Scientist: The target is an ABM domain-containing protein from Aspergillus: MSSDAIYNIVKLVPKPGKYDEVVEAFAALAKHIETHEPKTQIYFAIRPEGTDELIIVEKYTDAANLKEHALTQEFKNFSRRLAPCLAQPPEMKRSKFLTGFDGRSKI

The starting nanobody, numbered sequentially along its chain, is: QLQLVESGGGLVQAGGSLRLSCTASGSTIKMGWFRQGPGKEREFVAVIEGDDGSTYYVDSVKGRFTISRDNAKNTLYLQMNSLKSEDTAVYYCAALSLDDEGMLWYWGKGTRVTVSS

This is the structural model for those sequences.
């Protein structure tokens, strides 16, 4: 077992006129995670150019971290706010680290 | 692999009622219904949380649709009352599952609801 880390890729597609609300909902959740879920190592959204989509990249220390995150009231609040704003269900792709780096060591 | 099987769709006159069912083959952290009308994208309808049973709905169905779950039968329901022609759609059961490898949404094949005027 070379790594316990769990990676997840999520695509969100907001309804017309709902892009900013989806971004705000994600930003609130991400700020909570940054402050209160220190085992979650990566949690950001990016926008592919030419689209109104969000691609979310997530990295959890292990399955226990993911389970704790998924059951938080803050994730439920995010899901509730998000559901009526989306033009399609979230696309989720479970992923494994393949190669490269996802952070830099400090010297 | 989670399996979801919907049933209960059919043809109904406007103002009528239908009850949809979805049986899940395993545990879920939340379940819900989405629908896709003719020529439209799939849209959220209703969700029920697995741990506390709290529910939420798209505005267009509030007061008319009720989502519920029978944990003993591992079955999700959607009671649809006061049906309108715009409720015509394929209704999909969905479940968010969590295991040691991640989190993933699972989908049923759908059940068709046609509301005639």
């Amino acid at each position: 077992m070379s790594s316990d880390a769990i990676y997840n890729i999520v695509k969100l597609v907001p309804k017309p006129g709902k892009y900013d609300e989806v971004v705000e909902a994600f930003a609130a959740l991400a700020k909570h995670i940054e402050t209160h879920e220190p085992k979650t190592q990566i949690y950001f959204a990016i926008r592919p150019e030419g689209t109104d989509e969000l691609i979310i990249v997530e990295k959890y220390t292990d399955a226990a971290n993911l389970k704790e995150h998924a059951l938080t009231q803050e994730f439920k609040n995010f899901s509730r706010r998000l559901a009526p704003c989306l033009a399609q269900p979230p696309e989720m792709k479970r992923s494994k680290f393949l190669t490269g780096f996802d952070g830099r060591s400090k010297i | 692999q989670l399996q979801l099987v919907e049933s209960g769709g059919g043809l109904v006159q406007a103002g009528g009622s239908l009850r949809l069912s979805c049986t899940a083959s395993g545990s879920t952290i939340k379940m819900g219904w989405f629908r896709q009308g003719p020529g439209k994208e799939r849209e959220f309808v209703a969700v029920i949380e697995g741990d506390d049973g709290s529910t939420y709905y798209v505005d267009s169905v509030k007061g008319r649709f009720t989502i519920s779950r029978d944990n003993a039968k591992n079955t999700l329901y959607l009671q649809m009352n006061s049906l309108k022609s715009e409720d015509t759609a394929v209704y999909y059961c969905a479940a968010l599952s969590l295991d040691d490898e991640g989190m993933l949404w699972y989908w049923g094949k759908g059940t068709r609801v046609t509301v005639s005027s």

Colleague: All structures and binding changes here are computed predictions, not measurements.

Scientist: Does G50W+L104Q in the binder improve complementarity with the target?

Colleague: Yes, predicted binding improves, making this the incumbent, the design later rounds build on. Binder L104 rests against target M92, whereas the polar Q104 lies against target R94 and hydrogen-bonds to it. Position 50 has no stable contact either way. The new bond may explain the gain, but neither substitution is tested alone.

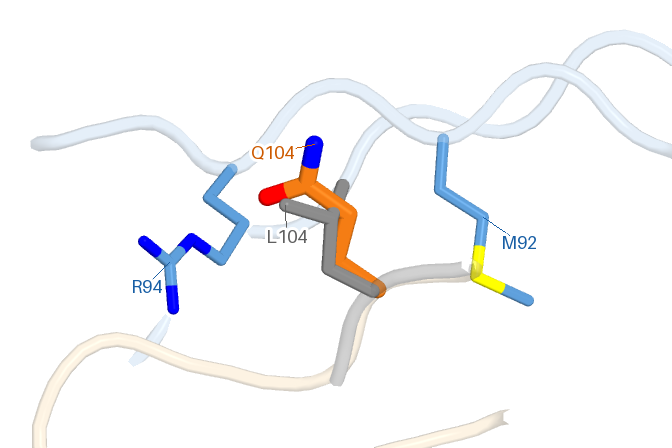
L104Q near target M92 and R94, with the old side chain gray, the new one orange and target residues blue. The close-ups each come from a single predicted structure, whose polar contacts are dashed; some don't hold up in repeat predictions, and the text doesn't count them.

Scientist: Is binding enhanced by D51Y?

Colleague: No, it is predicted to be greatly diminished. Binder D51 forms a salt bridge with target K76, and with tyrosine there the binder cannot be placed reliably. This lone substitution suggests that the site needs a small, negatively charged side chain.

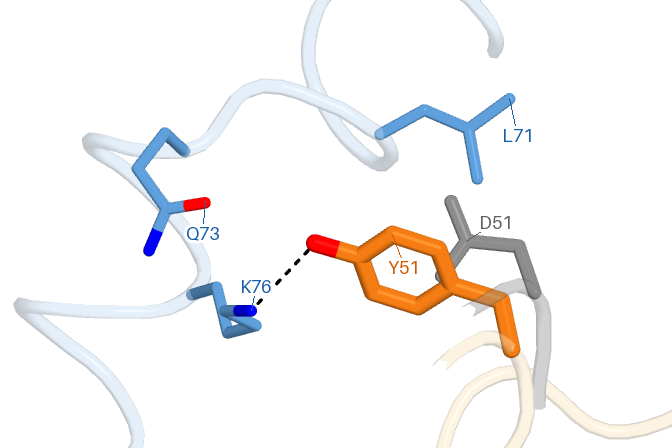
D51Y near target L71, Q73 and K76.

Scientist: Could you say whether D51W+Q104D is favourable?

Colleague: It is strongly unfavourable in the prediction. It replaces both the aspartate paired with target K76 and the glutamine bonded to target R94, and no dependable binding arrangement emerges. Losing binder D51 could be enough to explain that.

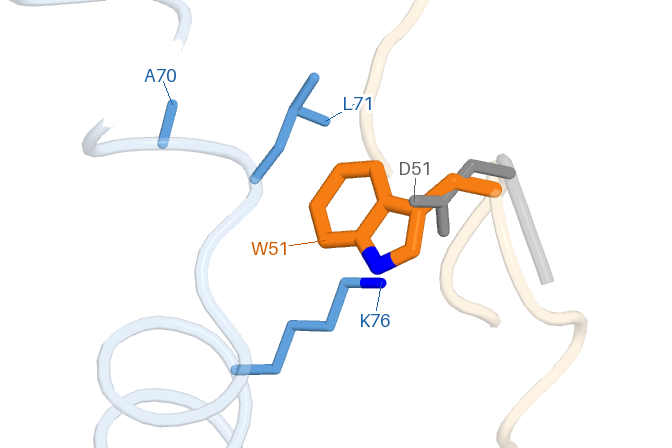
D51W, overlaid on the earlier pose, near target A70, L71 and K76.

Scientist: Does Q104R+Y106A improve the fit?

Colleague: No, modelled binding worsens. Binder R104 still lies against target R94, but trades a hydrogen bond for probable repulsion between positive charges. Alanine also removes binder Y106's faint contact with that arginine.

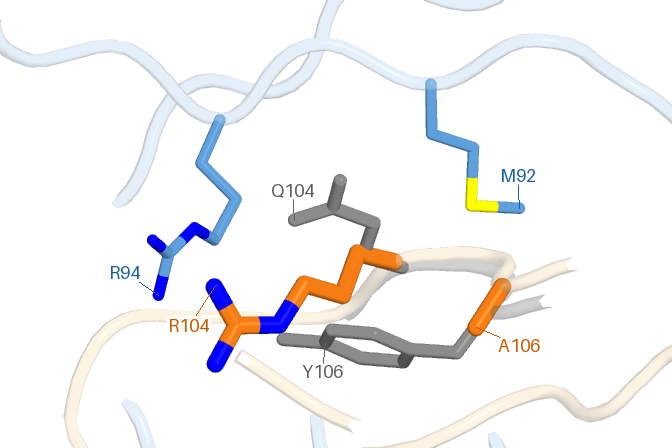
Q104R+Y106A near target M92 and R94.

Scientist: Does K30R+E101D enhance binding?

Colleague: No, predicted binding falls sharply. Binder R30 keeps the hydrogen bond to target S79, but the shorter D101 loses the salt bridge to target R94. Binder I29 gains contact with target L71, while binder T55 loses a backbone hydrogen bond to target R80 and binder Y56 leaves target S79. Either substitution could be responsible.

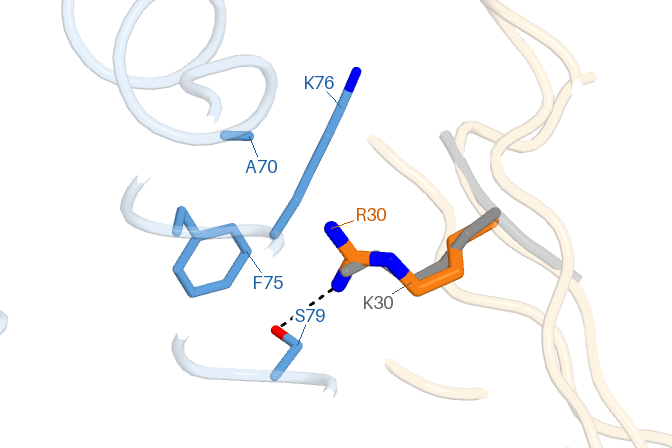
K30R near target A70, F75, K76 and S79.

Scientist: Is I29Y+M103L a favourable change?

Colleague: No, it is computed to be very unfavourable, with no trustworthy pose. In the incumbent, I29 grazes target A70 and L71, and M103 nestles against target L66 and F75. A bulky ring or a branched leucine may fit these surfaces poorly.

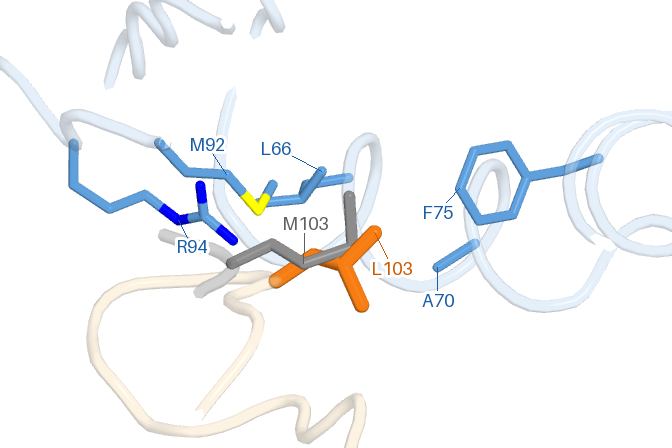
M103L near target L66, A70, F75, M92 and R94.

Scientist: Does S54D+D100V improve complementarity?

Colleague: Yes, predicted binding improves, and both substitutions join the incumbent. Binder S54 has no lasting contact, whereas D54 forms a salt bridge with target R80. Binder D100 only brushes target I6 and A63, and V100 has no stable partner. Binder I29 and E101 also settle against target L71 and R94, respectively. The charge pair is a plausible contributor, though it is not isolated.

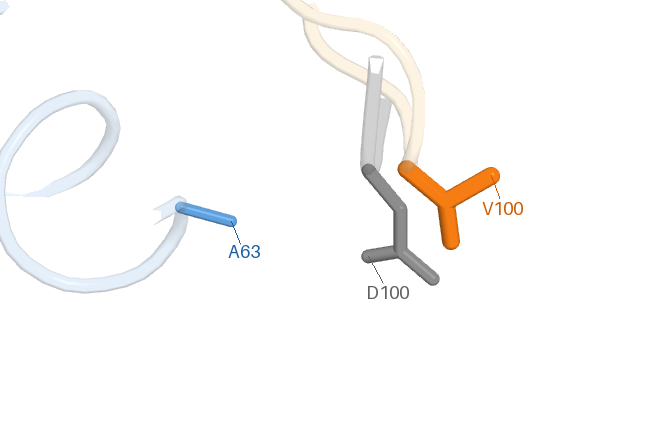
D100V near target A63.

Scientist: Is binding enhanced by D54F+L96T?

Colleague: No, it is expected to be much weaker, and the binder's placement becomes uncertain. Phenylalanine cannot keep the salt bridge to target R80, and threonine offers less hydrophobic surface where binder L96 meets target F75 and M92. Both losses may matter.

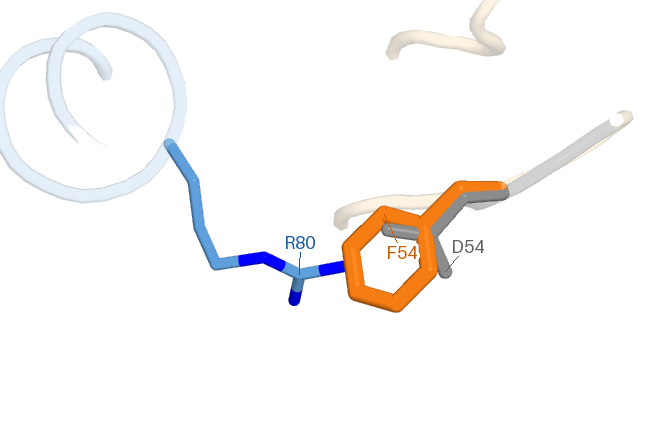
D54F, overlaid on the earlier pose, near target R80.

Scientist: Would G102Y+M103H be favourable?

Colleague: No, the prediction is markedly unfavourable. Binder H103 still meets target L66, and Y102, like the glycine, only skims target R94. Binder V100 gains contacts with target A63, L66 and R94, but binder L98 leaves L66, and binder D99 and Q104 lose their polar bonds to R94. The loop seems to rearrange at a net cost.

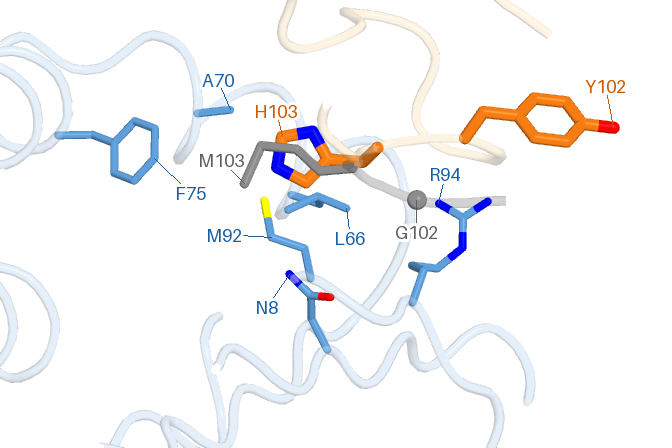
G102Y+M103H near target N8, L66, A70, F75, M92 and R94.

Scientist: Does E101D alone improve the interface?

Colleague: No, predicted binding is essentially unchanged, so the incumbent stays. Either acid rests against target R94. That casts suspicion on K30R in the earlier pair, although binder E101 had a salt bridge to lose in that round.

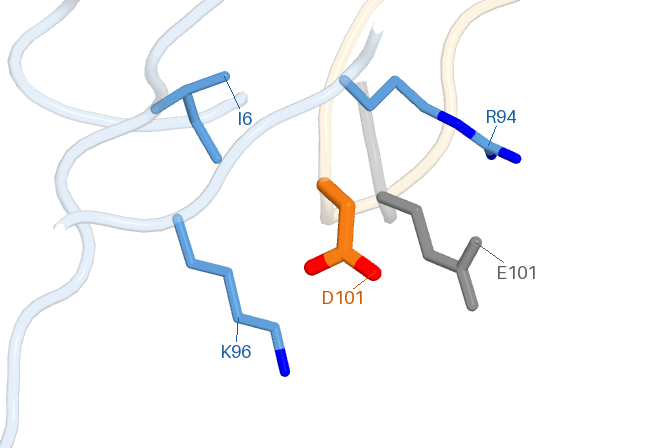
E101D near target I6, R94 and K96.

Scientist: Does D51W+Y56D enhance binding?

Colleague: No, modelled binding is greatly diminished, with no reliable pose. The binder gives up D51's salt bridge to target K76 and the Y56 ring that covers target S79, R80 and A83. An acid near R80 evidently does not compensate.

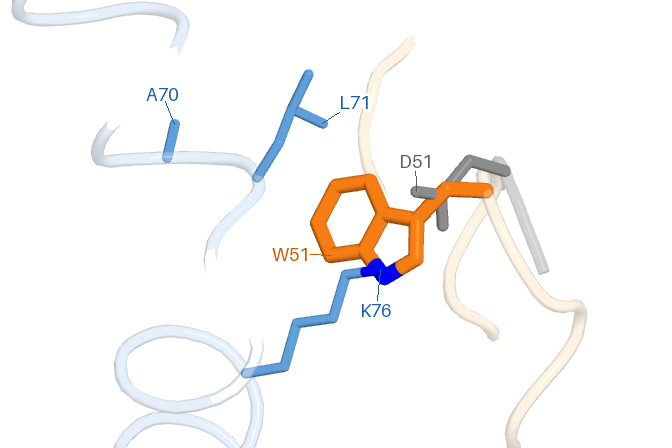
D51W, overlaid on the earlier pose, near target A70, L71 and K76.

Scientist: Could you say whether Y56F+E101Y is favourable?

Colleague: It is predicted to be highly unfavourable. Binder Y101 reaches target K96 as well as R94, but binder F56 keeps only target R80, losing S79 and A83. Binder T55's backbone hydrogen bond to R80 also disappears. The hydroxyl of binder Y56 may help seat this region, though the pair leaves that unsettled.

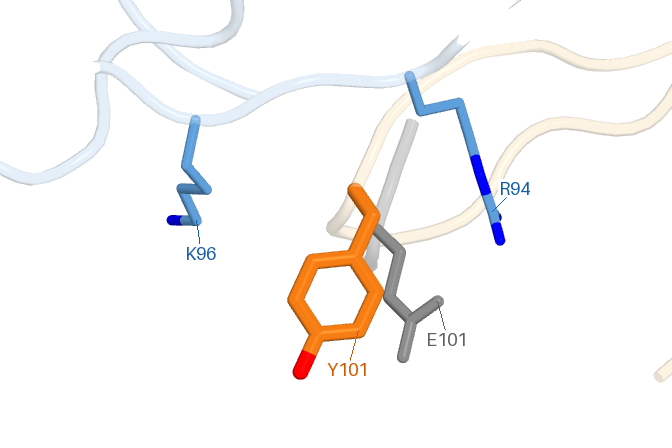
E101Y near target R94 and K96.

Scientist: Does W105L improve complementarity?

Colleague: Yes, computed binding improves, and L105 is carried forward. Binder W105 leans on target M92, while leucine only grazes target P89, P90 and M92. Binder M103 now contacts M92, and binder E101 stops resting on target R94. The smaller side chain may let M103 settle in, since its own contacts do not explain the gain.

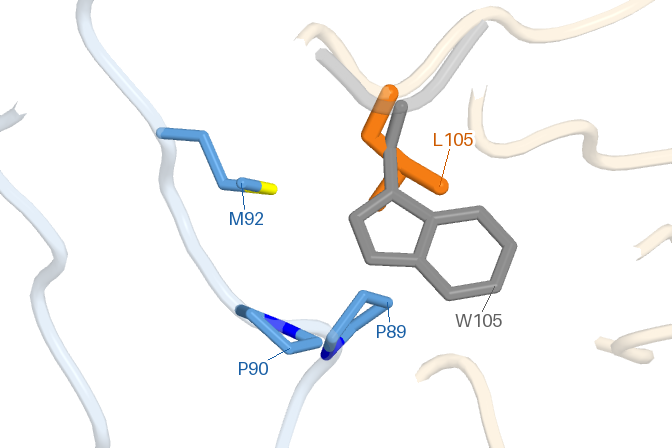
W105L near target P89, P90 and M92.

Scientist: Is binding enhanced by Y56N+L96F?

Colleague: No, predicted binding drops steeply. Binder N56 hydrogen-bonds to the backbone of target R80 but no longer covers S79 and A83. Binder F96 scarcely reaches target M92, where leucine fits against both F75 and M92. Binder M103 shifts from target L66 to F75, and binder I29 and D52 lose target L71 and K76, respectively. The new bond seems a poor exchange for that fit.

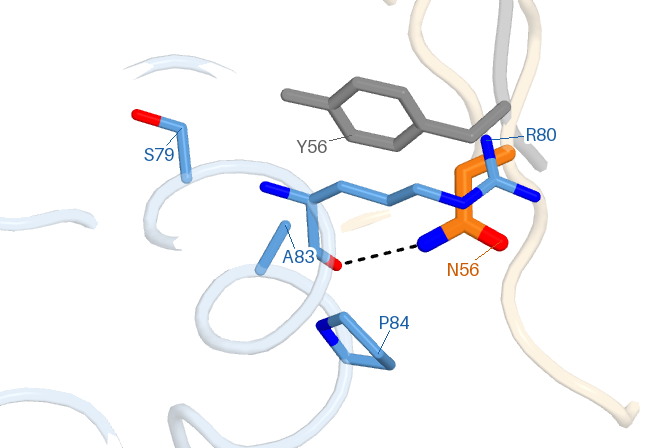
Y56N near target S79, R80, A83 and P84.

Scientist: Is G102Q+Q104E favourable?

Colleague: No, it is modelled as unfavourable. Binder Q102 lies against target R94, which the glycine only brushes, and binder E104 adds a salt bridge to its existing contact with R94. These apparent gains do not explain the result.

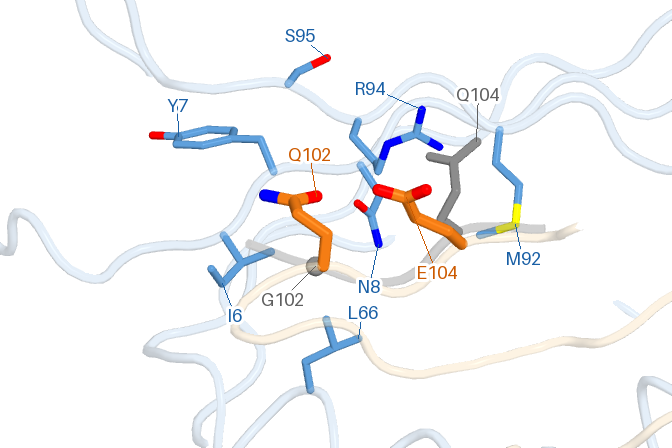
G102Q+Q104E near target I6, Y7, N8, L66, M92, R94 and S95.

Scientist: Does E49D+D51E improve the fit?

Colleague: No, predicted binding worsens greatly. Binder D49 stays against target K76 and adds a salt bridge to target R80, but binder E51 loses the bridge to K76. Binder Y56 also leaves target S79, while binder M103 gains target F75. Charge is conserved, so side-chain length probably matters.

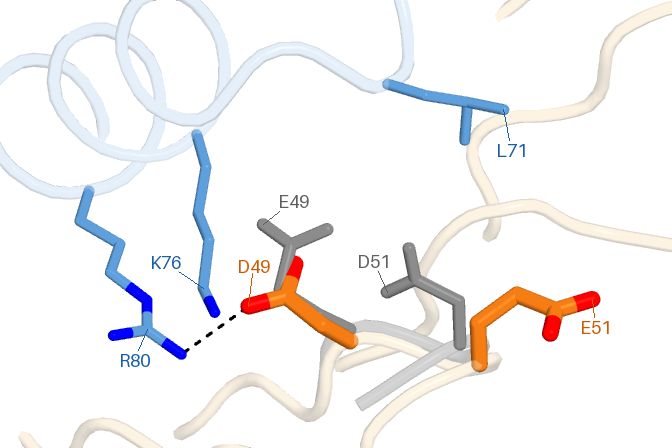
E49D+D51E near target L71, K76 and R80.

Scientist: Does I29T+D52G enhance binding?

Colleague: No, it is expected to be far weaker, and no convincing pose emerges. In the incumbent, I29 makes hydrophobic contact with target L71, and D52 forms a salt bridge with target K76. Threonine is smaller and more polar, and glycine removes the charge, so either could hurt.

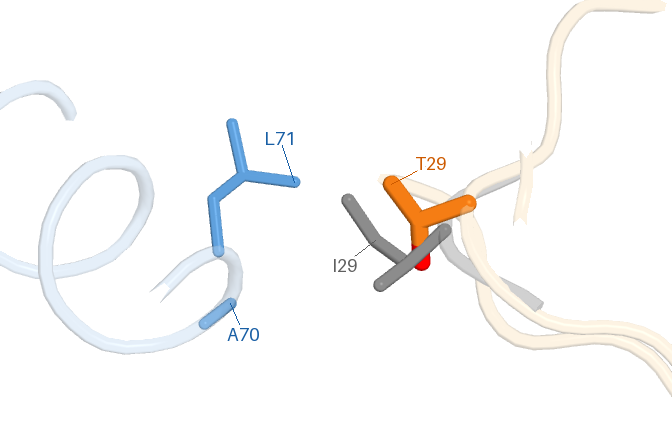
I29T, overlaid on the earlier pose, near target A70 and L71.

Scientist: Would T55R+Y56R be favourable?

Colleague: No, the prediction is strongly unfavourable, leaving the binding geometry uncertain. Binder T55 lightly touches target R80, and binder Y56 spans target S79, R80 and A83. Arginines there remove the ring and probably repel R80.

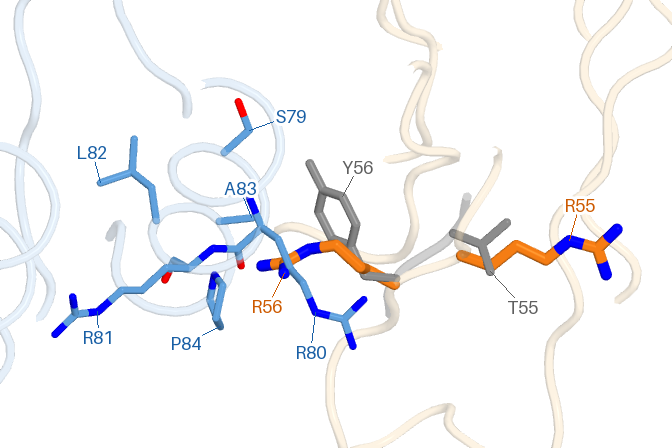
T55R+Y56R, overlaid on the earlier pose, near target S79, R80, R81, L82, A83 and P84.

Scientist: Which design ranks best overall?

Colleague: The incumbent with G50W+S54D+D100V+L104Q+W105L, predicted to bind far better than the start: QLQLVESGGGLVQAGGSLRLSCTASGSTIKMGWFRQGPGKEREFVAVIEWDDGDTYYVDSVKGRFTISRDNAKNTLYLQMNSLKSEDTAVYYCAALSLDVEGMQLYWGKGTRVTVSS

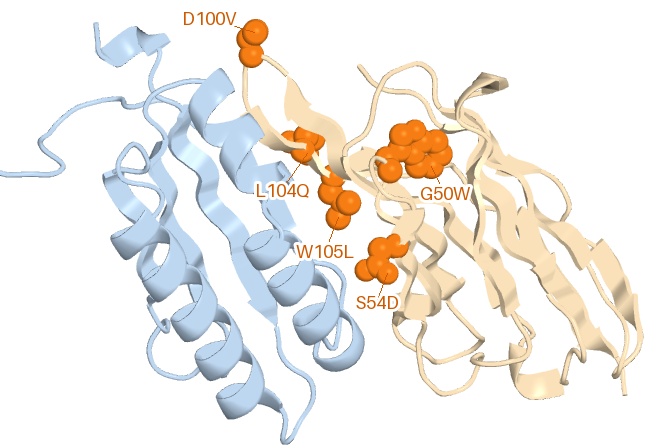
The final complex, with the target pale blue, the binder pale orange and side chains that differ from the start as orange spheres.

Scientist: What does this target want from a binder?

Colleague: The predictions favour well-placed acids facing its basic residues: binder D51 and D52 at target K76, D99 at target R94, and E101 at target K96. D51 has the clearest support. Binder D54 may help near target R80, though that bridge is not among the final contacts, and neutral Q104 suits target R94.

They also favour close hydrophobic and aromatic packing. Binder I29, L96, L98 and M103 cover the target patch of L66, L71, F75 and M92, with leucine preferred to tryptophan at binder position 105. Binder Y56 spans target S79, R80 and A83, beside binder K30's hydrogen bond to S79. Binder F34, R42, F44 and W107 meet the target around P84 and P89, but remain untested.

The predictions argue against replacing binder D51, Y56, L96 or M103, or placing positive charge beside target R80 or R94, although most of that evidence comes from paired substitutions.